# A nanobody against an Ammoniphilus DUF2653 family protein

The starting design was a nanobody that sat with its CDR2 along a strand of the target, a DUF2653 family protein from Ammoniphilus, while CDR1 and CDR3 reached a nearby helix. All structures and binding outcomes here were predicted by computer rather than measured.

Target sequence: MKLIKDYSNAYDLASEIAEELAVQFNCQRPVEFDYDRFEKPGDIRFTFVLDGMEIETYYSSLVERYNTVVQFVHSFKQATS

Starting nanobody: QVQLVESGGGLVQAGGSLRLSCVVSGSFSRFIGTGWYRQAPGKQRELVAAIAHLGRTNYVDSVKGRFTISKDNAKKTVYLQMNSLKPEDTADYFCNLEAYDGGVLEVWGQGTQVTVSS

Predicted starting complex, target first:
């Protein structure tokens, strides 16, 4: 299972998170995403759109708190169920 | 390949306005984001304004309320409306594109000079 810190770019990481979110939340449409480095220089802000709800997280938070995308998404789902 | 061409720079008096344009040519699988950067002599290039795929915009504090970034997808053009210009806005302005096409790519234009006189 691939570690969050081992993704080579932000797009691939965000894409994997969006795919796992769609699976875990049974989304009818693909989860849209963006990312940028403007709010916190030296970090990456990720934004996902999930059935009209906006989810925001940072690369630094992801690598600090989780090992894998699946672990993050399961933790997020538990917190919002 | 993907190319960016900036235009709209020039000499303007303080308090004036300019509109920069960045025309994108070529193709890529997915737009990620685009922005305007500036570089004054002897300084590092700094972000001025950016707009992302989902429409989120960001500005450096020194231009908030004065500059507006926008895009026209049909014309493949990114704009920077610059109002209430100040001498400290004098710089070479560069358009940047981040896109996905089998991998992440970043493209820069060659720049357009903005000079604001007092």
């Amino acid at each position: 299972m691939k570690l969050i810190k081992d993704y080579s770019n932000a797009y691939d990481l965000a894409s994997e998170i969006a795919e796992e979110l769609a699976v875990q939340f049974n989304c009818q449409r693909p989860v849209e995403f963006d990312y940028d480095r403007f709010e916190k220089p030296g970090d990456i802000r990720f934004t996902f759109v999930l059935d009209g709800m906006e989810i925001e997280t940072y690369y630094s938070s992801l690598v600090e708190r989780y090992n894998t995308v699946v672990q993050f998404v399961h933790s997020f789902k538990q917190a919002t169920s | 390949q993907v190319q960016l061409v900036e235009s709209g720079g020039g000499l303007v008096q303080a308090g004036g306005s300019l509109r920069l344009s960045c025309v994108v040519s070529g193709s890529f699988s997915r737009f990620i984001g685009t922005g305007w950067y500036r570089q004054a002599p002897g300084k590092q290039r700094e972000l001025v304004a950016a707009i992302a795929h989902l429409g989120r915009t960001n500005y450096v504090d020194s231009v908030k309320g004065r500059f507006t970034i926008s895009k026209d997808n049909a014309k493949k053009t990114v704009y920077l409306q610059m109002n209430s210009l100040k001498p400290e806005d004098t710089a070479d302005y560069f358009c940047n594109l981040e896109a996905y096409d089998g991998g992440v790519l970043e493209v820069w234009g060659q720049g357009t000079q903005v000079t604001v006189s007092s």

With each chain numbered sequentially, the binder's Ala52, His53 and Leu54 gathered around target Asp34. Its Arg30, Ile32 and Tyr100 leaned on target Tyr11, and its Leu47, Ala50 and Asn58 on target Phe38. Mutations were made in the best binder so far, the working design.

## CDR2 at Asp34 and the contacts around Tyr11

Ala52Thr changed a CDR2 alanine that rested against target Asp34. Benchmarked against the starting design, it ranked higher for predicted binding and became the working design. Threonine kept the packing and added a hydrogen bond to Asp34, probably because its hydroxyl suited the carboxylate.

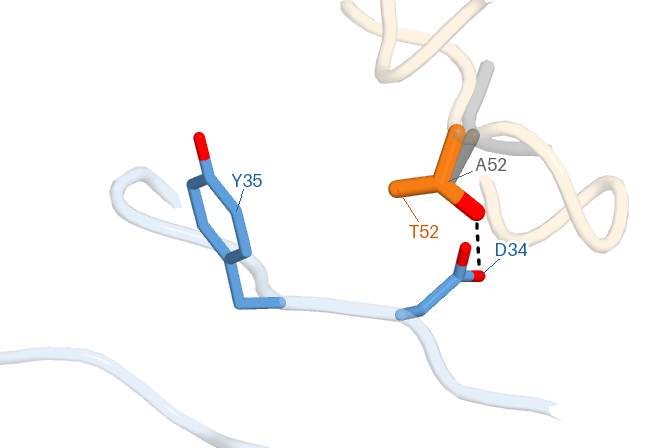
Ala52Thr with target Asp34 and Tyr35, showing the old side chain in gray, the new one in orange and target residues in blue. These views use one predicted model apiece and draw its polar contacts as dashes; the text follows the consensus of the predictions, so the two can differ.

Thr52Lys+Val104Tyr replaced that threonine and a CDR3 valine lying against target Asn9. All told, the variant was predicted to bind far more weakly. It had no reliable placement on the target, and either larger side chain could have been responsible.

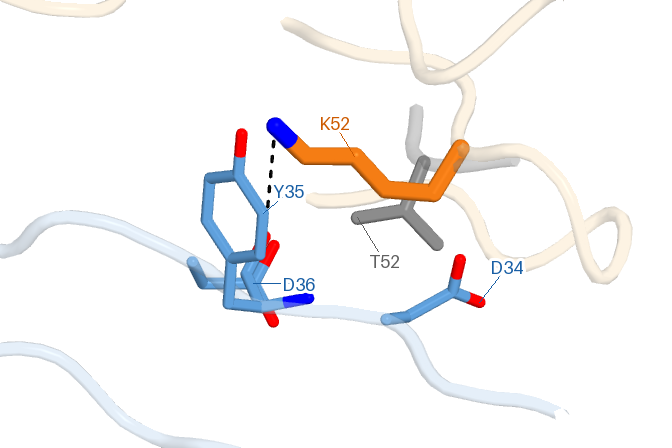
Thr52Lys with target Asp34, Tyr35 and Asp36.

Arg30Phe exchanged a CDR1 arginine that touched target Tyr11. We'd have expected this variant to bind more weakly than the working design. The ring lay against target Tyr11 and Phe33, which apparently did not make up for losing a flexible, positive side chain.

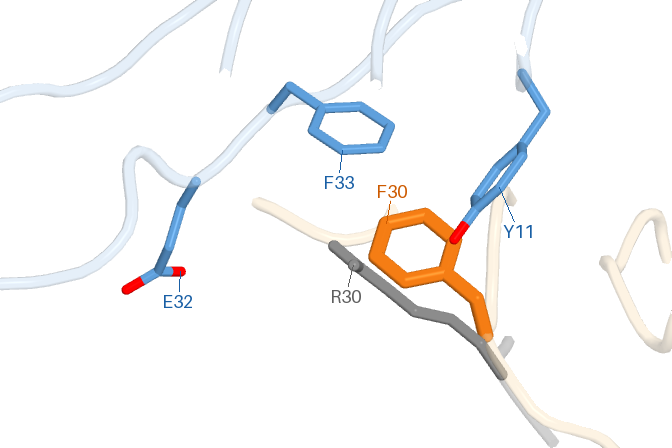
Arg30Phe with target Tyr11, Glu32 and Phe33.

Leu54Ala shortened a CDR2 leucine that covered target Glu32, Phe33 and Asp34 and hydrogen-bonded to Asp34 through its backbone. It yielded a far looser predicted binder. No dependable pose emerged, suggesting that the leucine's bulk helped seat the loop.

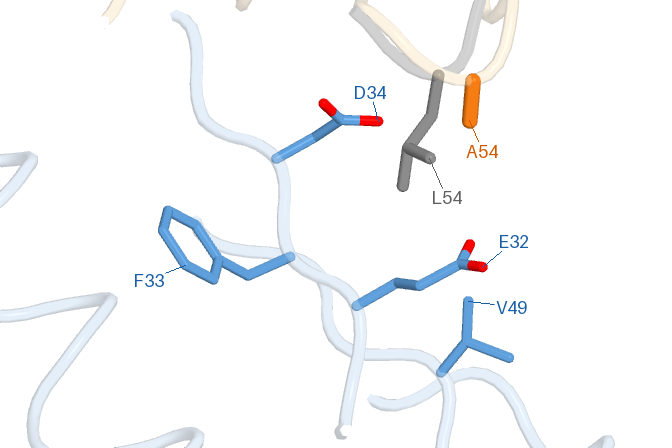
Leu54Ala with target Glu32, Phe33, Asp34 and Val49.

Thr52Asn put an amide in place of the threonine packed against and bonded to target Asp34. It seemed to diminish predicted affinity sharply. The binder's placement became uncertain, so hydrogen-bonding ability alone was probably insufficient here.

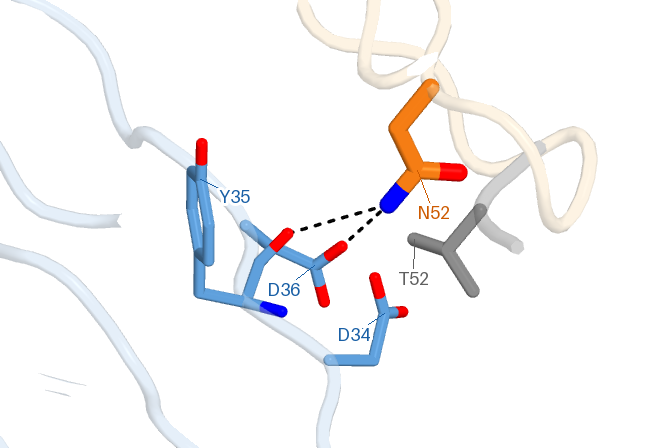
Thr52Asn with target Asp34, Tyr35 and Asp36.

Tyr100Gln removed the CDR3 ring resting on target Tyr11. Against the working design, it ranked lower for predicted binding. The complex could not be modelled with confidence, and lost aromatic packing was a plausible cause.

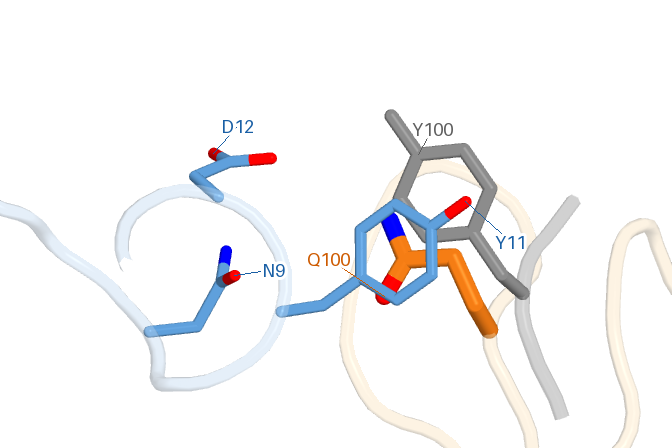
Tyr100Gln with target Asn9, Tyr11 and Asp12.

## The CDR2 tip and its neighbours

Leu54Thr placed a small polar residue where leucine spanned target Glu32 to Asp34. Overall, the variant was predicted to bind much more weakly. As with alanine, no convincing pose was found, again pointing to a need for hydrophobic reach.

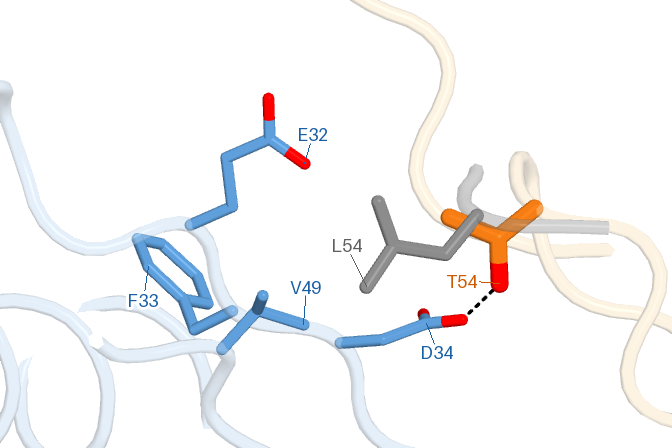
Leu54Thr with target Glu32, Phe33, Asp34 and Val49.

His53Tyr changed a CDR2 histidine that hydrogen-bonded to target Glu32 and, through its backbone, to Asp34. Binding was expected to be stronger, and the mutation was kept. Tyrosine retained only the backbone bond, while binder Arg56 gained packing against target Arg45. These contacts did not clearly explain the gain.

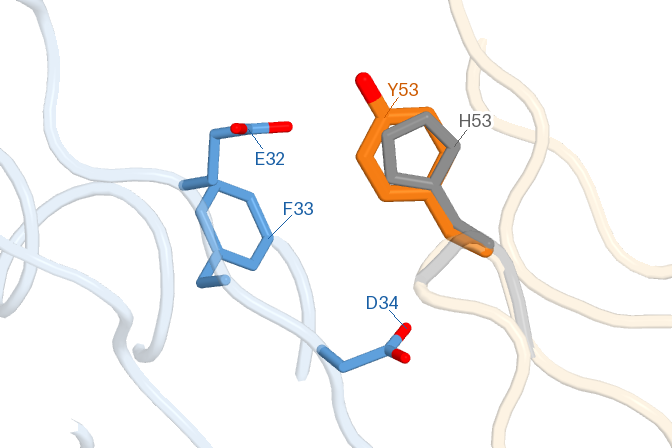
His53Tyr with target Glu32, Phe33 and Asp34.

Arg30Lys+Tyr53Pro altered the arginine, which now touched target Tyr11 and Phe33 and bonded to the Phe33 backbone, and the tyrosine whose backbone held target Asp34. Together they produced a far looser predicted binder. Lys30 kept only the Tyr11 contact, and Pro53 merely grazed Asp34. Proline has no backbone NH to donate, which made it a suspect, though this pair could not separate the effects.

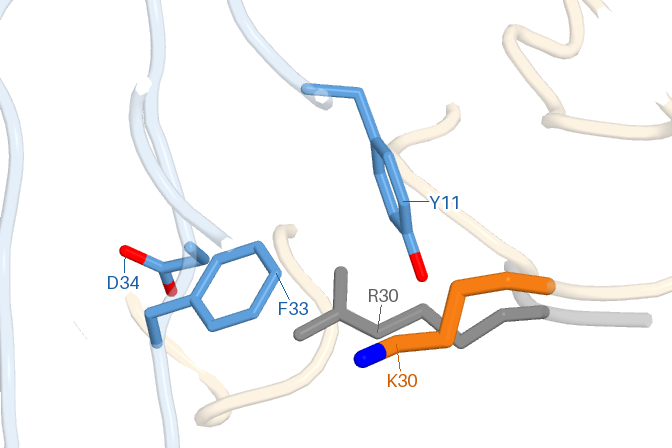
Arg30Lys with target Tyr11, Phe33 and Asp34.

Thr52Asp+Val104Gln replaced the threonine bonded to target Asp34 and the valine on target Asn9. The pair seemed to reduce predicted affinity severely. No trustworthy pose resulted. A carboxylate beside target Asp34 and Asp36 could have been repelled, but the glutamine's share was unknown.

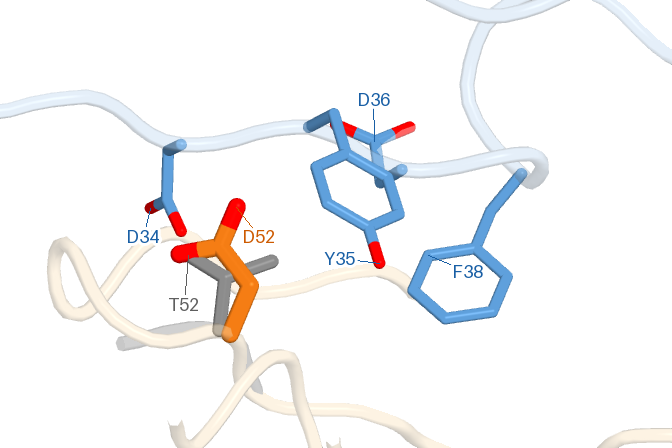
Thr52Asp, with the variant laid onto the earlier design's pose, beside target Asp34, Tyr35, Asp36 and Phe38.

Tyr53Ala stripped the ring from the residue whose backbone bonded to target Asp34. It ranked far below the working design for predicted binding. Alanine scarcely reached Asp34, and binder Tyr100 lost a hydrogen bond to target Asp12, although binder Glu98 gained one to target Tyr35. Since alanine still has a backbone NH, the ring may have helped position the loop.

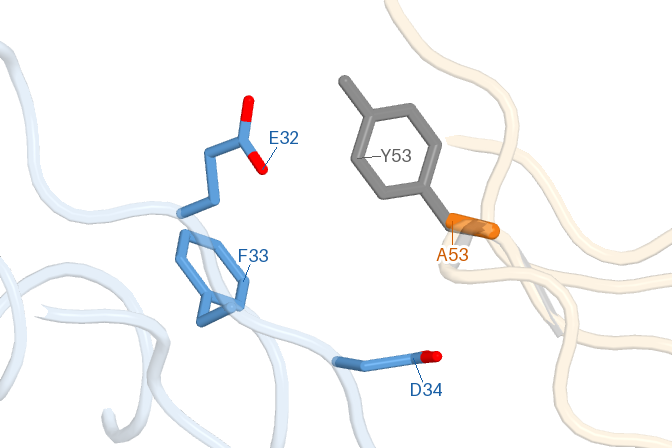
Tyr53Ala with target Glu32, Phe33 and Asp34.

Leu54Gly+Val104Ala trimmed the leucine on target Glu32 to Asp34 and the valine on target Asn9. On balance, the variant was computed to bind far more weakly. Its pose was unresolved, as with other small residues at 54, though Val104Ala may have contributed.

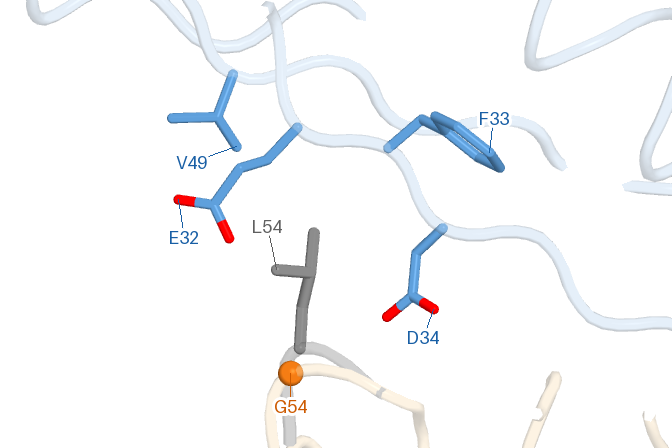
Leu54Gly, with the variant laid onto the earlier design's pose, beside target Glu32, Phe33, Asp34 and Val49.

Leu54Trp enlarged the same leucine over target Glu32, Phe33 and Asp34. We'd have expected weaker binding than the working design's. Tryptophan kept those contacts and also reached target Thr47 and Val49. However, binder Arg56 switched its salt bridge from target Glu54 to Asp36, and binder Tyr100 lost its bond to target Asp12. The large indole may have shifted the binder.

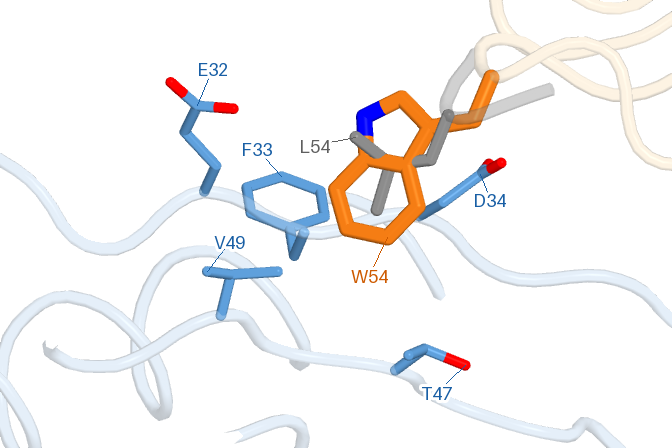
Leu54Trp with target Glu32, Phe33, Asp34, Thr47 and Val49.

## The target strand, Phe38 and the flanking loops

Arg30Lys, on its own, replaced the arginine that lay on target Tyr11 and Phe33 and bonded to the Phe33 backbone. It yielded a tighter predicted binder and was carried forward. Lysine only brushed Tyr11, while binder Tyr53 gained packing on target Glu32, perhaps because the loops had more room to settle. This implicated proline in the earlier Arg30Lys+Tyr53Pro result.

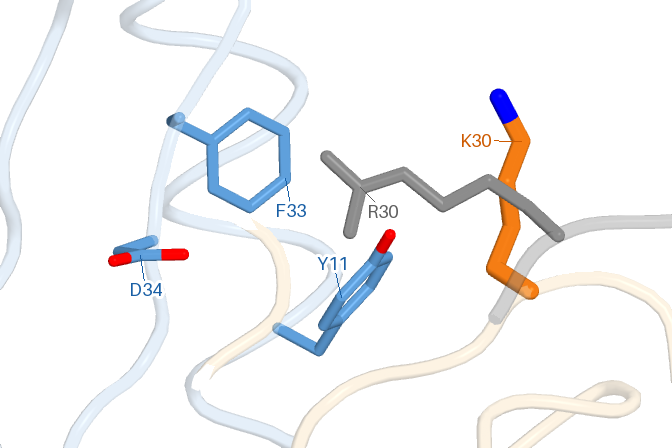
Arg30Lys with target Tyr11, Phe33 and Asp34.

Thr52Ser removed a methyl group from the threonine, which bonded to target Asp34 and now packed against both Asp34 and Asp36. It appeared to lower predicted affinity greatly. Serine kept the hydrogen bond but lost the packing, and binder Tyr53 came off target Glu32. Threonine's advantage therefore seemed to depend on having both methyl and hydroxyl.

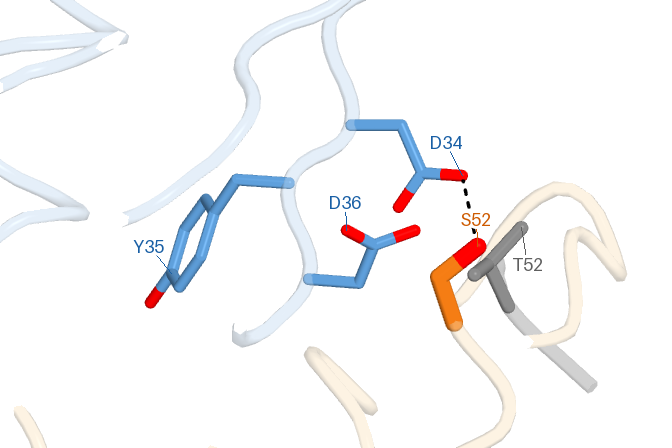
Thr52Ser with target Asp34, Tyr35 and Asp36.

Ala50Met lengthened a CDR2 alanine lying against target Phe38. Compared with the working design, it ranked lower for predicted binding. Methionine touched both Phe38 and target Asp36, and binder Tyr53 gained packing on target Asp34. The added contacts did not explain the decline, though crowding was possible.

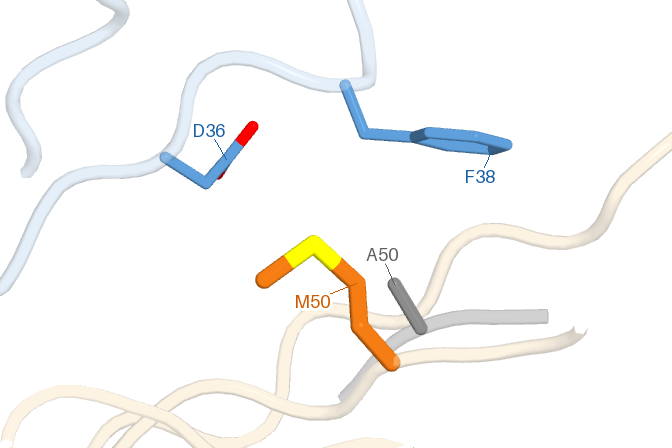
Ala50Met with target Asp36 and Phe38.

Leu54Phe+Asn58Thr changed the leucine, then on target Phe33 and Asp34, and a CDR2 asparagine on target Phe38. All told, the variant was predicted to bind more strongly, and both mutations were kept. Phe54 preserved the backbone bond and spread across target Glu32, Phe33, Asp34, Thr47 and Val49, while Thr58 stayed on Phe38. Binder Arg56 gained packing on target Thr47, and binder Thr52 lost its packing on Asp34. Phenylalanine may have offered tryptophan's reach with less bulk, but neither mutation was tested alone.

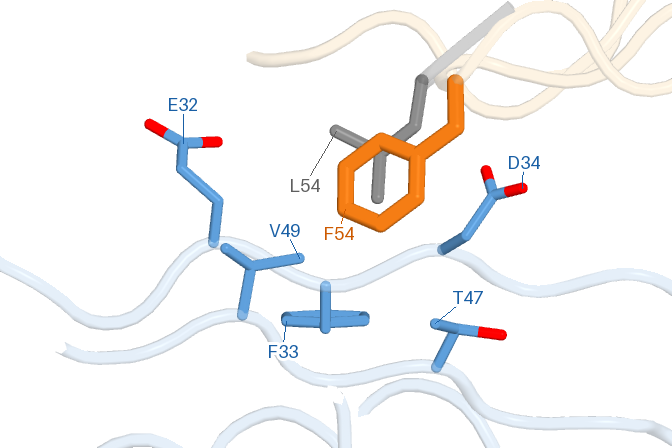
Leu54Phe with target Glu32, Phe33, Asp34, Thr47 and Val49.

Lys30Tyr replaced a lysine that by then formed a salt bridge with target Glu32. Binding was expected to be far weaker than the working design's. The variant had no credible pose. As with phenylalanine earlier, a neutral ring seemed a poor substitute for positive charge here.

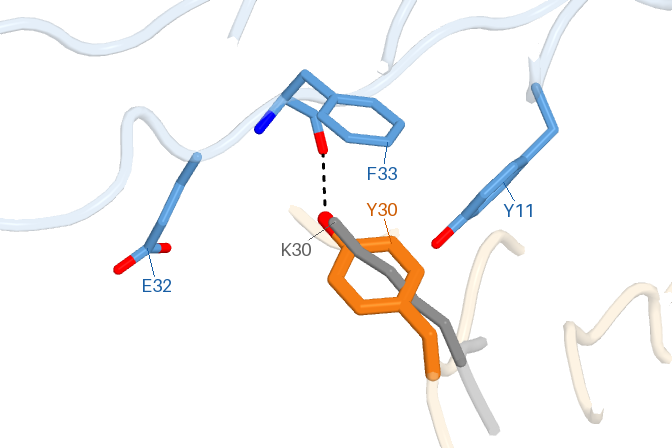
Lys30Tyr with target Tyr11, Glu32 and Phe33.

Gly103Leu added a side chain at a CDR3 position with no lasting target contact. The predicted binder was about equivalent to the working design, and the mutation was not kept. Leucine made no lasting contact either, which probably explained the indifference, although binder Thr52 regained packing on target Asp34.

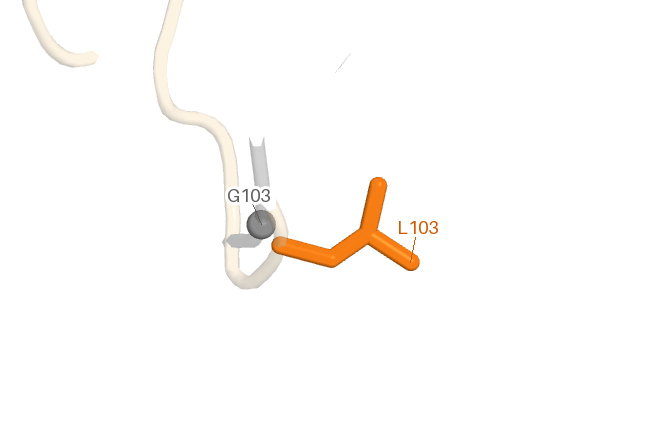
Gly103Leu, with no target residue close enough to be drawn.

## What this target wants from a binder

The best design carried Arg30Lys+Ala52Thr+His53Tyr+Leu54Phe+Asn58Thr. It was predicted to bind far better than the start, with a confidently modelled interface.

Best design: QVQLVESGGGLVQAGGSLRLSCVVSGSFSKFIGTGWYRQAPGKQRELVAAITYFGRTTYVDSVKGRFTISKDNAKKTVYLQMNSLKPEDTADYFCNLEAYDGGVLEVWGQGTQVTVSS

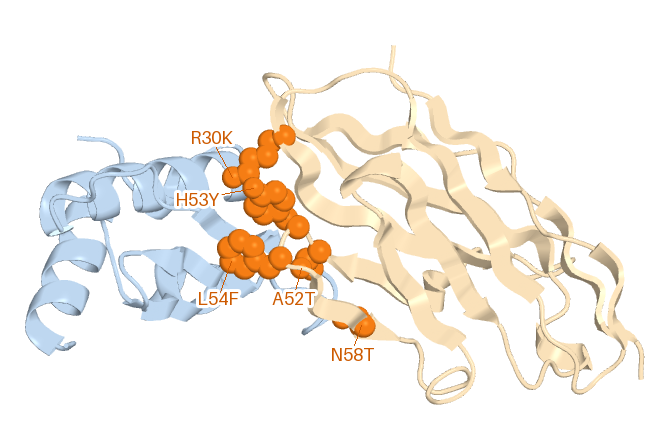
The whole final complex, with the target in pale blue, the binder in pale orange and side chains that differ from the start as orange spheres.

The predictions favored a CDR2 fitted closely around target Asp34. That meant threonine at binder position 52 for hydrogen bonding plus packing, tyrosine at 53, and a substantial hydrophobic residue at 54, with the backbones of 53 and 54 both bonding to Asp34. Leucine served at 54, and phenylalanine, alongside Thr58, appeared in the best design.

Around that core, they favored lysine at binder position 30 near target Glu32, Tyr100 against target Tyr11, and a small Ala50 against target Phe38. Binder Arg56 formed salt bridges with target Glu54 and Glu56, and binder Glu98 and Glu106 with target Arg37, though none of the three was mutated.

The predictions argued against serine or asparagine at 52, alanine and probably proline at 53, small residues or tryptophan at 54, aromatics at 30, methionine at 50 and glutamine at 100. Charged residues at 52 were also doubtful, but appeared only in pairs. Touching more target residues did not by itself bring better predicted binding.